# Antibody Fv variants against a bacterial cupin domain protein

Target, a bacterial cupin domain protein: MKFNAIHVDTHGETHFGDEEFHERELAMGPPPNPVGRLSDFGAVTSMSVISFPAGTEAPAHNAPQPYICIILSGVGEVATSDGHSRRFQAGELLFCNDLTGKGHVTRAITDLTLAFVNRLCR

Starting Fv (heavy chain H: and light chain L:, each numbered sequentially): VH: QVQLVQSGAEVKKPGASVKVSCKAFGYTYTDANIHWVRQAPGQGLEWVGWIIFFSGVTRYAQKFQGRVTMTRDTSISTAYMELSRLRSDDTAVYYCARLKFLYFRRFDSWGQGTMVTVSS VL: DIQMTQSPSSVSASVGDRVTIACQASQYINILLNWYQQRPGKAPQLLIYAADKLESGVPSRFSGSGSGTDFTLTINSLQPEDFATYYCQQWKSHPWTFGGGTKLEIK

Modelled complex:
């Protein structure tokens, strides 16, 4: 299963790309309980929820460590140094892996509520 | 290619209001910021403010706060700037300009300008 | 507010000349500076963004340099269409501000 991500190349440019996870079946109990498809992101160190009013902008910044941004409500927008931008709305995830390089810029298009999930780095 | 077409020149008396329109042609534009910039005769460029076209959220230069209102109509791809309590030093050409949200921000399209003359 | 100071306010030059125009910010703005060209009676047009990046369709005789507070626009081998007013503009913080302009006139 593939999820949206920000990566950095060997020249320090940031790009949108994919974070891919192996899927497996997970039964929620003995039959006739439902069977789901699980993508396991691994351990996390912390999670927080933050809200920004519409029009809030963050200047260019890197991910200080791998993290997941989950849109809980509203619309946010992210631009990478390669000249691309993308909007993210409720239900979307963005894996931020640009630990180095030029980073990315963000803004709140509407009032925006996010979860930040710090991944356990290995 | 995006083309921005503004409404025609206006002559106003002090204390009146003016509303300038800026219509986008070339494609529907829901992902742009529209900025307003003015230029008094023989003078430089002065930023007035912006509107996020998608949400209608605005930001104004402090100098214009309380006198300027920016709106938009997404169904006709048109942004508006209204300036109230006009005075003679508001005489200027008013430009709209498009800013697409990118890592390096810049005005890549400009309207032709609308001359607003304030005289008694 | 960040003040943008351009120099010179005007310059006379001939076709084929090399011209440099300076822009100074009152505060550190990194590379968050753009250059615009405005021909008489026309709207401004983007030339250079992020201090040194050439906008698509702009001739290579235009170049930009600088960072921090001191920036230059260079025009190599002037052409008749280059006689215009040039503005720098910062976008580090609101209100976004423009320089006072440099008018380039034919000699």
């Amino acid at each position: 299963m593939k999820f949206n991500a920000i990566h950095v190349d060997t020249h320090g440019e940031t790009h949108f790309g994919d974070e891919e996870f192996h899927e497996r079946e997970l039964a929620m109990g003995p039959p006739p309980n439902p069977v789901g498809r699980l993508s396991d992101f691994g351990a996390v160190t912390s999670m927080s929820v933050i809200s920004f009013p519409a029009g809030t902008e963050a200047p260019a910044h890197n991910a200080p460590q791998p993290y997941i941004c989950i849109i809980l409500s509203g619309v946010g927008e992210v631009a990478t140094s390669d000249g691309h931008s993308r909007r993210f709305q409720a239900g979307e995830l963005l894996f931020c892996n640009d630990l180095t390089g030029k980073g990315h810029v963000t803004r709140a298009i509407t009032d925006l509520t996010l979860a930040f999930v710090n991944r356990l780095c290995r | 290619q995006v083309q921005l077409v503004q409404s025609g020149a206006e002559v106003k008396k002090p204390g009146a209001s003016v509303k300038v329109s800026c219509k986008a042609f070339g494609y529907t534009y829901t992902d742009a910021n529209i900025h307003w910039v003015r230029q008094a005769p023989g003078q430089g460029l002065e930023w007035v403010g912006w509107i996020i076209f998608f949400s209608g959220v605005t930001r104004y230069a402090q100098k214009f706060q309380g006198r300027v209102t920016m709106t938009r109509d997404t169904s006709i791809s048109t942004a508006y700037m209204e300036l109230s309590r006009l005075r003679s030093d508001d005489t200027a050409v008013y430009y709209c300009a498009r800013l697409k949200f990118l890592y390096f921000r810049r005005f890549d399209s400009w309207g032709q300008g609308t001359m607003v003359t304030v005289s008694s | 507010d960040i003040q943008m100071t351009q120099s010179p306010s005007s310059v006379s030059a001939s076709v084929g000349d090399r011209v440099t125009i300076a822009c100074q910010a009152s505060q550190y703005i990194n590379i968050l500076l753009n250059w615009y060209q405005q021909r008489p009676g026309k709207a401004p047009q983007l030339l250079i963004y992020a201090a040194d990046k050439l906008e698509s369709g702009v001739p290579s005789r235009f170049s930009g340099s600088g960072s921090g507070t001191d920036f230059t626009l260079t025009i190599n081998s002037l052409q008749p269409e280059d006689f215009a007013t040039y503005y720098c503009q910062q976008w580090k913080s609101h209100p976004w501000t423009f320089g006072g302009g440099t008018k380039l006139e034919i000699k």

The structures and binding outcomes described here all came from computational predictions, not from measurements.

## 1. Mutant H:F54Y

When H:F54Y was modeled, the stability of the complex was essentially unaffected. H:Phe54, in CDR-H2, lay against target Ile109 and Thr110, and tyrosine did the same. The shared aromatic ring probably supplied the packing, with no evident benefit from the added hydroxyl. The starting Fv remained the current lead.

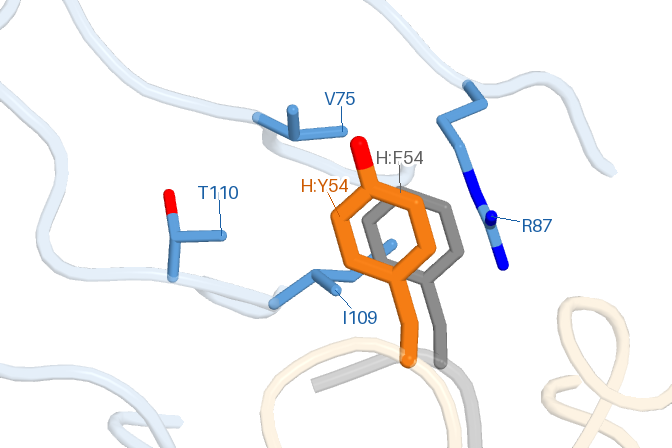
H:F54Y, with the old side chain in gray, the new one in orange, and target Val75, Arg87, Ile109 and Thr110 in blue. These views use one predicted model apiece and draw its polar contacts as dashes; the text follows the consensus of the predictions, so the two can differ.

## 2. Mutant H:A32W, H:L102V, H:Y103R

The combination of H:A32W, H:L102V and H:Y103R was predicted to be a strongly affinity-reducing change. In the current lead, H:Ala32 of CDR-H1 and H:Leu102 of CDR-H3 only grazed the target. H:Tyr103, also in CDR-H3, nestled among target Ala60, Thr80, Ser81, Lys102, His104 and Val105, and hydrogen-bonded to the Lys102 backbone.

Exchanging that ring for a flexible, charged arginine was a plausible cause, but the mutant could not be placed reliably on the target and no replacement could be singled out. None was kept.

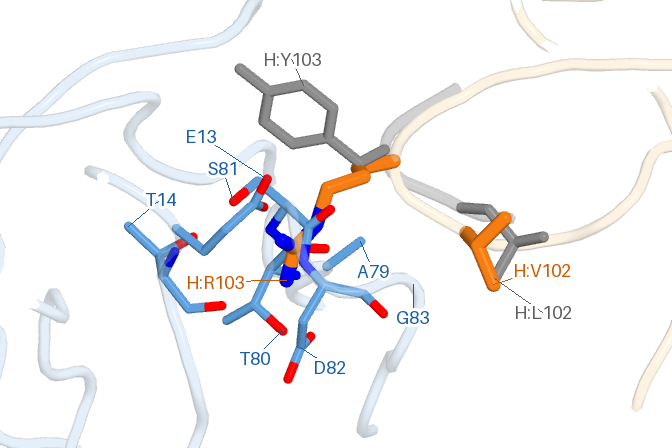
H:Y103R and H:L102V, overlaid on the earlier pose, with target Ala79, Thr80, Ser81, Asp82 and Gly83.

## 3. Mutant H:D31Y, H:I52Q, H:S55L

Taken together, H:D31Y, H:I52Q and H:S55L gave a mutant expected to bind far less tightly than the current lead. Beforehand, H:Asp31 in CDR-H1 had brushed target Arg87 and Arg107. In CDR-H2, H:Ile52 had lightly touched target Gly55 and Arg107 through Ile109, while H:Ser55 had hydrogen-bonded to the Ile109 backbone.

Leucine has no hydroxyl to offer such a bond, which may have contributed. No dependable binding geometry emerged to confirm this, and the mutant was dropped.

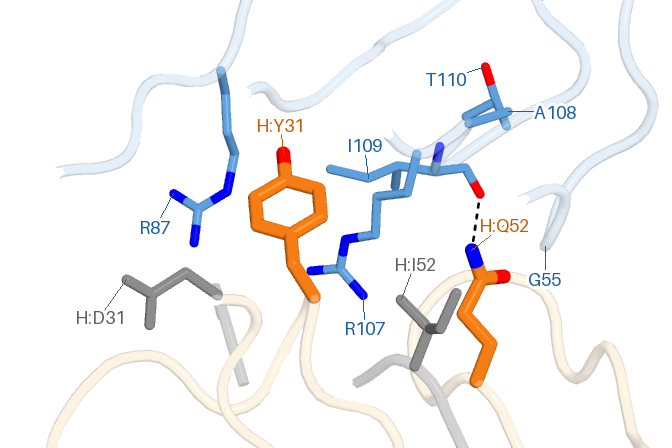
H:D31Y and H:I52Q with target Gly55, Arg87 and Arg107 through Thr110.

## 4. Mutant H:D31Y, H:F101R, H:L102F

When H:D31Y, H:F101R and H:L102F were modeled together, the complex was greatly destabilized. Of the original residues, only H:Phe101 in CDR-H3 had been closely engaged. It covered target strand residues Glu77 through Ala79 and Val105 through Arg107, and made a backbone hydrogen bond to target Ser85.

Arginine would remove the phenyl ring from this surface and bring a positive charge near target Arg107. That explanation remained an inference, since the mutant's placement was uncertain and the other replacements added bulk of their own. The current lead was retained.

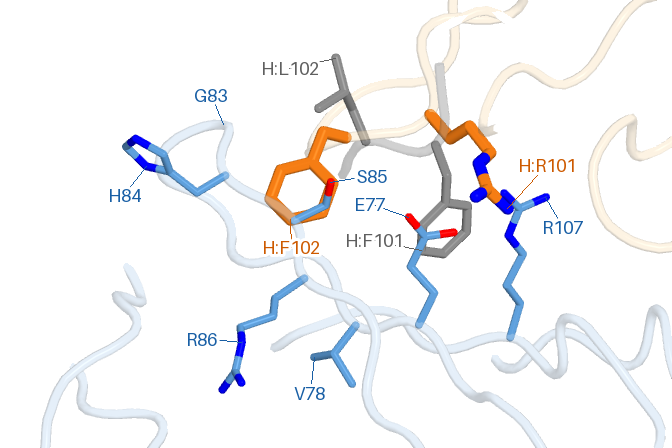
H:F101R and H:L102F, superimposed on the earlier pose, with target Glu77, Val78, Gly83, Ser85 and Arg107.

## 5. Mutant H:F54Y, H:F101L, H:Y103F

For the Fv in complex with the target, H:F54Y, H:F101L and H:Y103F amounted to a large reduction in computed affinity. H:F54Y had been neutral alone, so suspicion fell on the CDR-H3 pair. Leucine at H:101 would offer a smaller, nonplanar surface to the target strands, and phenylalanine at H:103 would lack the hydroxyl that probably bonded to the target Lys102 backbone.

Both replacements were chemically conservative, yet the combination yielded no trustworthy bound structure. Their separate effects were unresolved, and the mutant was set aside.

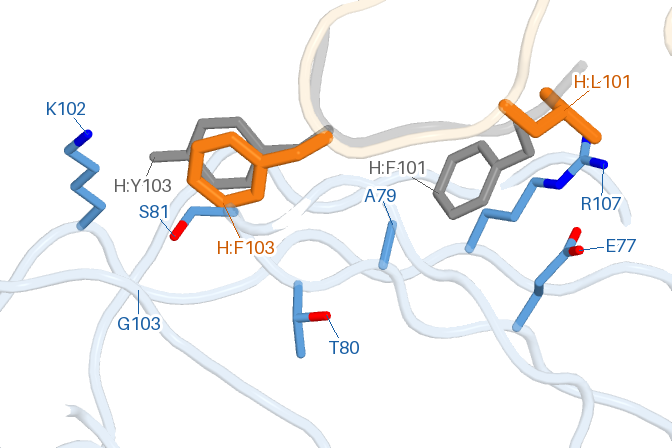
H:Y103F and H:F101L, laid over the earlier pose, with target Glu77, Ala79, Thr80, Ser81, Lys102 and Arg107.

## 6. Mutant H:S55M

Taken alone, H:S55M was predicted to bind the target far less tightly than the current lead. H:Ser55 had hydrogen-bonded to the backbone of target Ile109, whereas the methionine mutant could not be positioned with confidence. A small hydroxyl group can approach a backbone closely, and the longer, nonpolar methionine probably forfeited the bond, crowded the site, or both. The same reasoning would fit the leucine in mutant 3. Serine stayed.

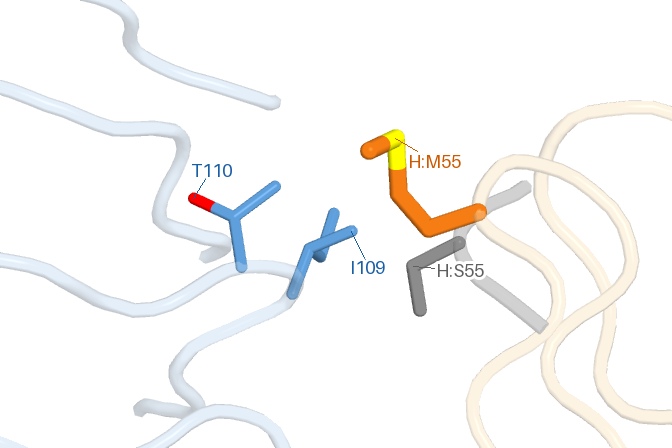
H:S55M beside target Ile109 and Thr110.

## 7. Mutant H:L102T

When H:L102T was modeled, the complex was about as stable as before. H:Leu102 had skimmed target Ala79, Gly83, Ser85 and Val105, and threonine kept these faint contacts except with Ser85. Neighboring H:Tyr103 also stopped packing against target His104, at no clear cost. Tolerance of a smaller, polar residue suggested that the H:102 side chain contributed little. The replacement was not carried forward.

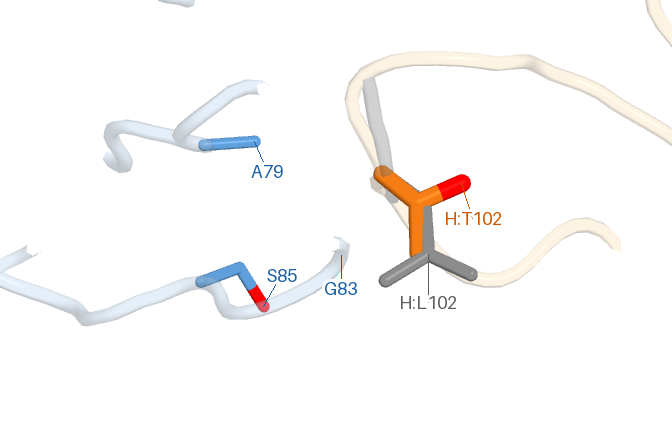
H:L102T with target Ala79, Gly83 and Ser85.

## 8. Mutant H:N33Y

In the predicted complex, H:N33Y was an affinity-reducing change. H:Asn33, in CDR-H1, had hydrogen-bonded to target Arg107. Tyrosine instead rested against that arginine and hydrogen-bonded to target Glu57. Elsewhere, H:Asp31 gained a backbone hydrogen bond to target Arg107, while H:Phe101 lost its own to target Ser85.

The new contacts apparently did not make up for the lost ones, perhaps because the larger ring shifted the seating of CDR-H3. The current lead was unchanged.

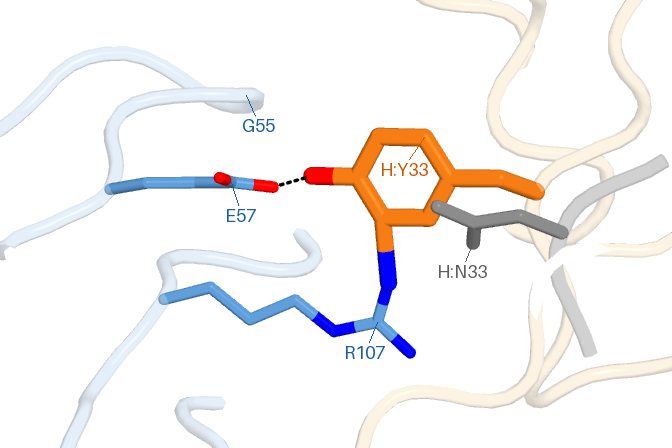
H:N33Y with target Gly55, Glu57 and Arg107.

## 9. Mutant H:D31Y, H:F101G, H:Y103I

Taken as a set, H:D31Y, H:F101G and H:Y103I were expected to leave the Fv binding much less tightly than the current lead. Glycine removed the side chain that had covered the strands around target Ala79 and Val105. Isoleucine offered neither the ring nor the hydroxyl that H:Tyr103 had presented near target Lys102.

Losing both aromatics probably mattered more than altering the lightly engaged H:Asp31, although no reliable structure was available to show it. All three replacements were discarded.

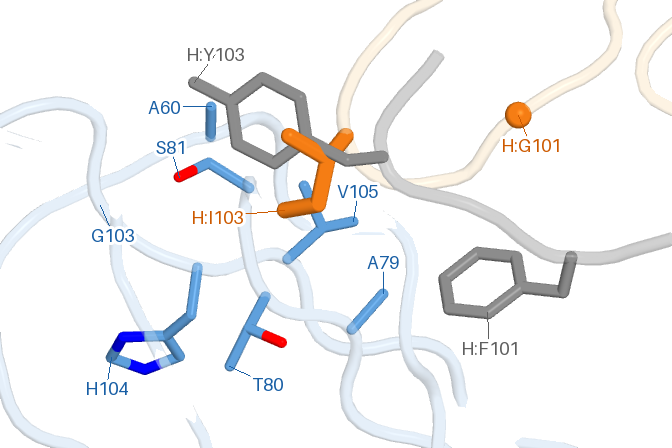
H:Y103I and H:F101G with target Ala60, Ala79, Thr80, Ser81, His104 and Val105.

## 10. Mutant H:N33D

When H:N33D was modeled, the complex was greatly stabilized. The hydrogen bond from H:Asn33 to target Arg107 became a salt bridge. Aspartate is nearly the same size as asparagine, so it probably added attraction to the positive guanidinium group without disturbing nearby contacts. Set against the bulky, uncharged tyrosine of mutant 8, this suggested a preference for a compact acid. The H:N33D mutant became the current lead.

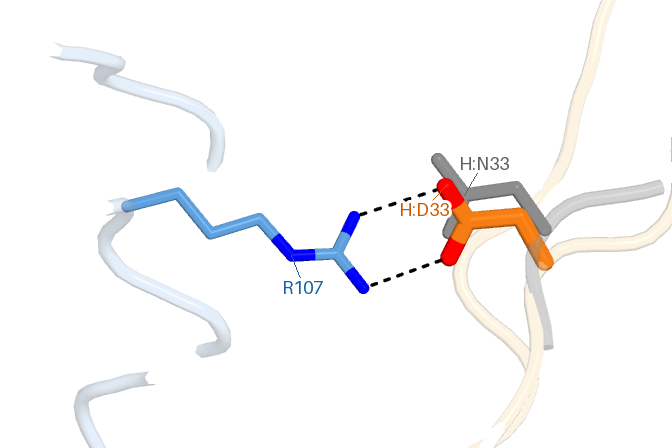
H:N33D beside target Arg107.

## 11. Mutant L:H94Y

For the Fv bound to the target, L:H94Y was computed to be an affinity-enhancing change. L:His94, in CDR-L3, had made no persistent contact. Tyrosine both packed against target Glu57 and hydrogen-bonded to it, presumably because its greater reach brought a hydroxyl to the acidic residue. H:Ile52 also gained packing against target Arg107. The replacement joined H:N33D in the current lead.

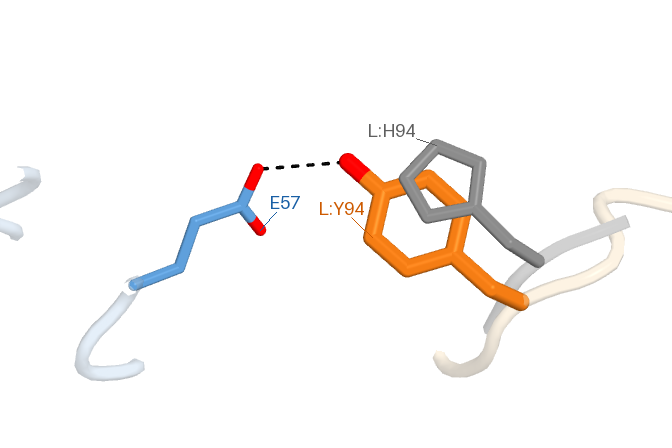
L:H94Y beside target Glu57.

## 12. Mutant H:F104Y

On its own, H:F104Y gave a mutant predicted to bind about as tightly as the current lead. H:Phe104, in CDR-H3, had no lasting contact with the target, and tyrosine only just reached target Ser81 and Lys102. Such a glancing approach, with no hydrogen bond, seemed too weak to matter. The current lead kept phenylalanine.

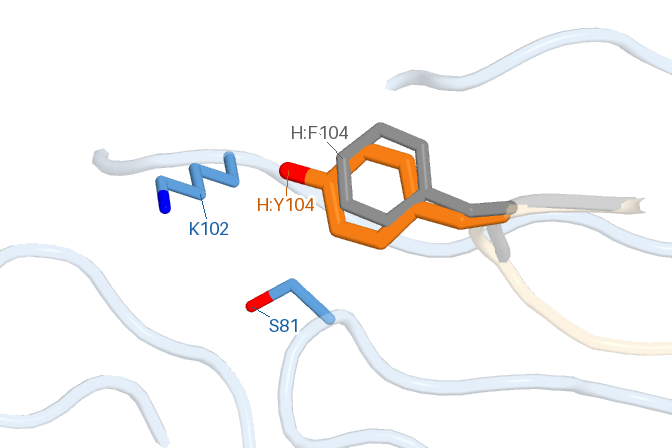
H:F104Y with target Ser81 and Lys102.

## 13. Mutant H:T30N, H:F54P, L:Y94N

When H:T30N, H:F54P and L:Y94N were modeled, the complex was severely destabilized. Asparagine at H:30, in CDR-H1, preserved the backbone hydrogen bond to target Arg87. H:Phe54 had leaned on target Arg87 and Ile109 in the current lead, but proline reached only Ile109. The shorter L:Asn94 lost hold of target Glu57, and H:Ile52 no longer packed against target Arg107.

The loss of L:Tyr94 probably contributed, given mutant 11, and the missing aromatic ring at H:54 may have added to it. The mutant was not kept.

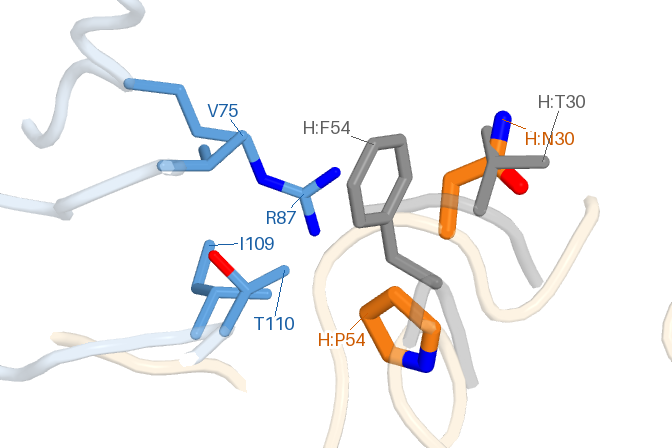
H:F54P and H:T30N with target Val75, Arg87, Ile109 and Thr110.

## 14. Mutant H:F53P, H:F54Y, H:F104Y

Together, H:F53P, H:F54Y and H:F104Y were predicted to be an affinity-enhancing change. Neither phenylalanine nor proline at H:53, in CDR-H2, made sustained contact with the target. H:Tyr54 lay against target Val75, Ile109 and Thr110, where phenylalanine had met Arg87 and Ile109. H:Tyr104 again only grazed target Ser81 and Lys102.

Each tyrosine had been neutral when tried singly, so proline may have reshaped CDR-H2 and reseated its neighbor. It was never tested alone, however, and the contacts did not fully explain the gain. All three replacements were carried forward.

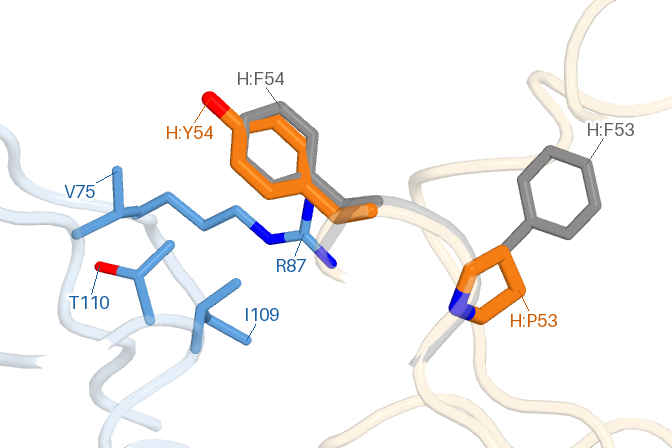
H:F54Y and H:F53P with target Val75, Arg87, Ile109 and Thr110.

## Final design

The best design was mutant 14, which carried H:N33D, H:F53P, H:F54Y, H:F104Y and L:H94Y. Its interface was modeled with confidence, and its predicted binding was far better than that of the starting Fv.

Final sequence: VH: QVQLVQSGAEVKKPGASVKVSCKAFGYTYTDADIHWVRQAPGQGLEWVGWIIPYSGVTRYAQKFQGRVTMTRDTSISTAYMELSRLRSDDTAVYYCARLKFLYYRRFDSWGQGTMVTVSS VL: DIQMTQSPSSVSASVGDRVTIACQASQYINILLNWYQQRPGKAPQLLIYAADKLESGVPSRFSGSGSGTDFTLTINSLQPEDFATYYCQQWKSYPWTFGGGTKLEIK

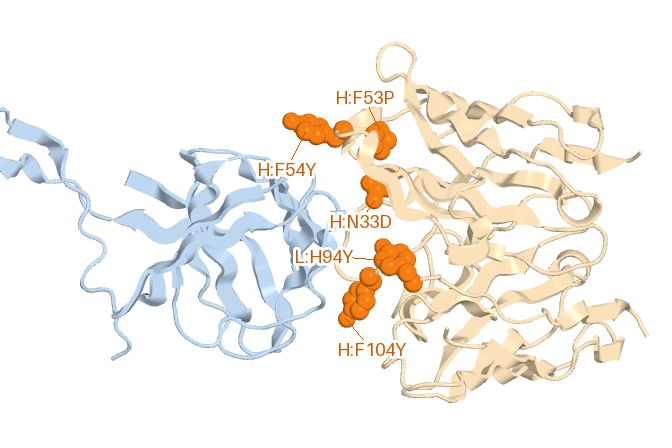
The whole final complex, with the target in pale blue, the Fv in pale orange, and side chains that differ from the start as orange spheres.

## What the predictions favored

The predictions favored an aromatic core in CDR-H3, with H:Phe101 across the target strands and H:Tyr103 packed beside it and bonded to the target Lys102 backbone. Around this core, they favored complementary partners for the target's charges: a short acid at H:33 for Arg107 and a tyrosine at L:94 for Glu57. H:Arg105, which was never varied, also formed a salt bridge with target Glu57.

In CDR-H2, the preferred arrangement was a small hydrogen-bonding serine at H:55 against the target Ile109 backbone, next to an aromatic ring at H:54. H:Ile52 and H:Val57 added nonpolar packing on target Ile109 and Ala54, respectively. H:Thr30 bonded to target Arg87 through its backbone, while the lightly engaged H:102 and H:104 each tolerated the single replacement tried.

The predictions argued against bulky residues at H:33 or H:55. They also disfavored every combination that replaced H:Phe101, H:Tyr103 or L:Tyr94, although those losses were seen only alongside other replacements.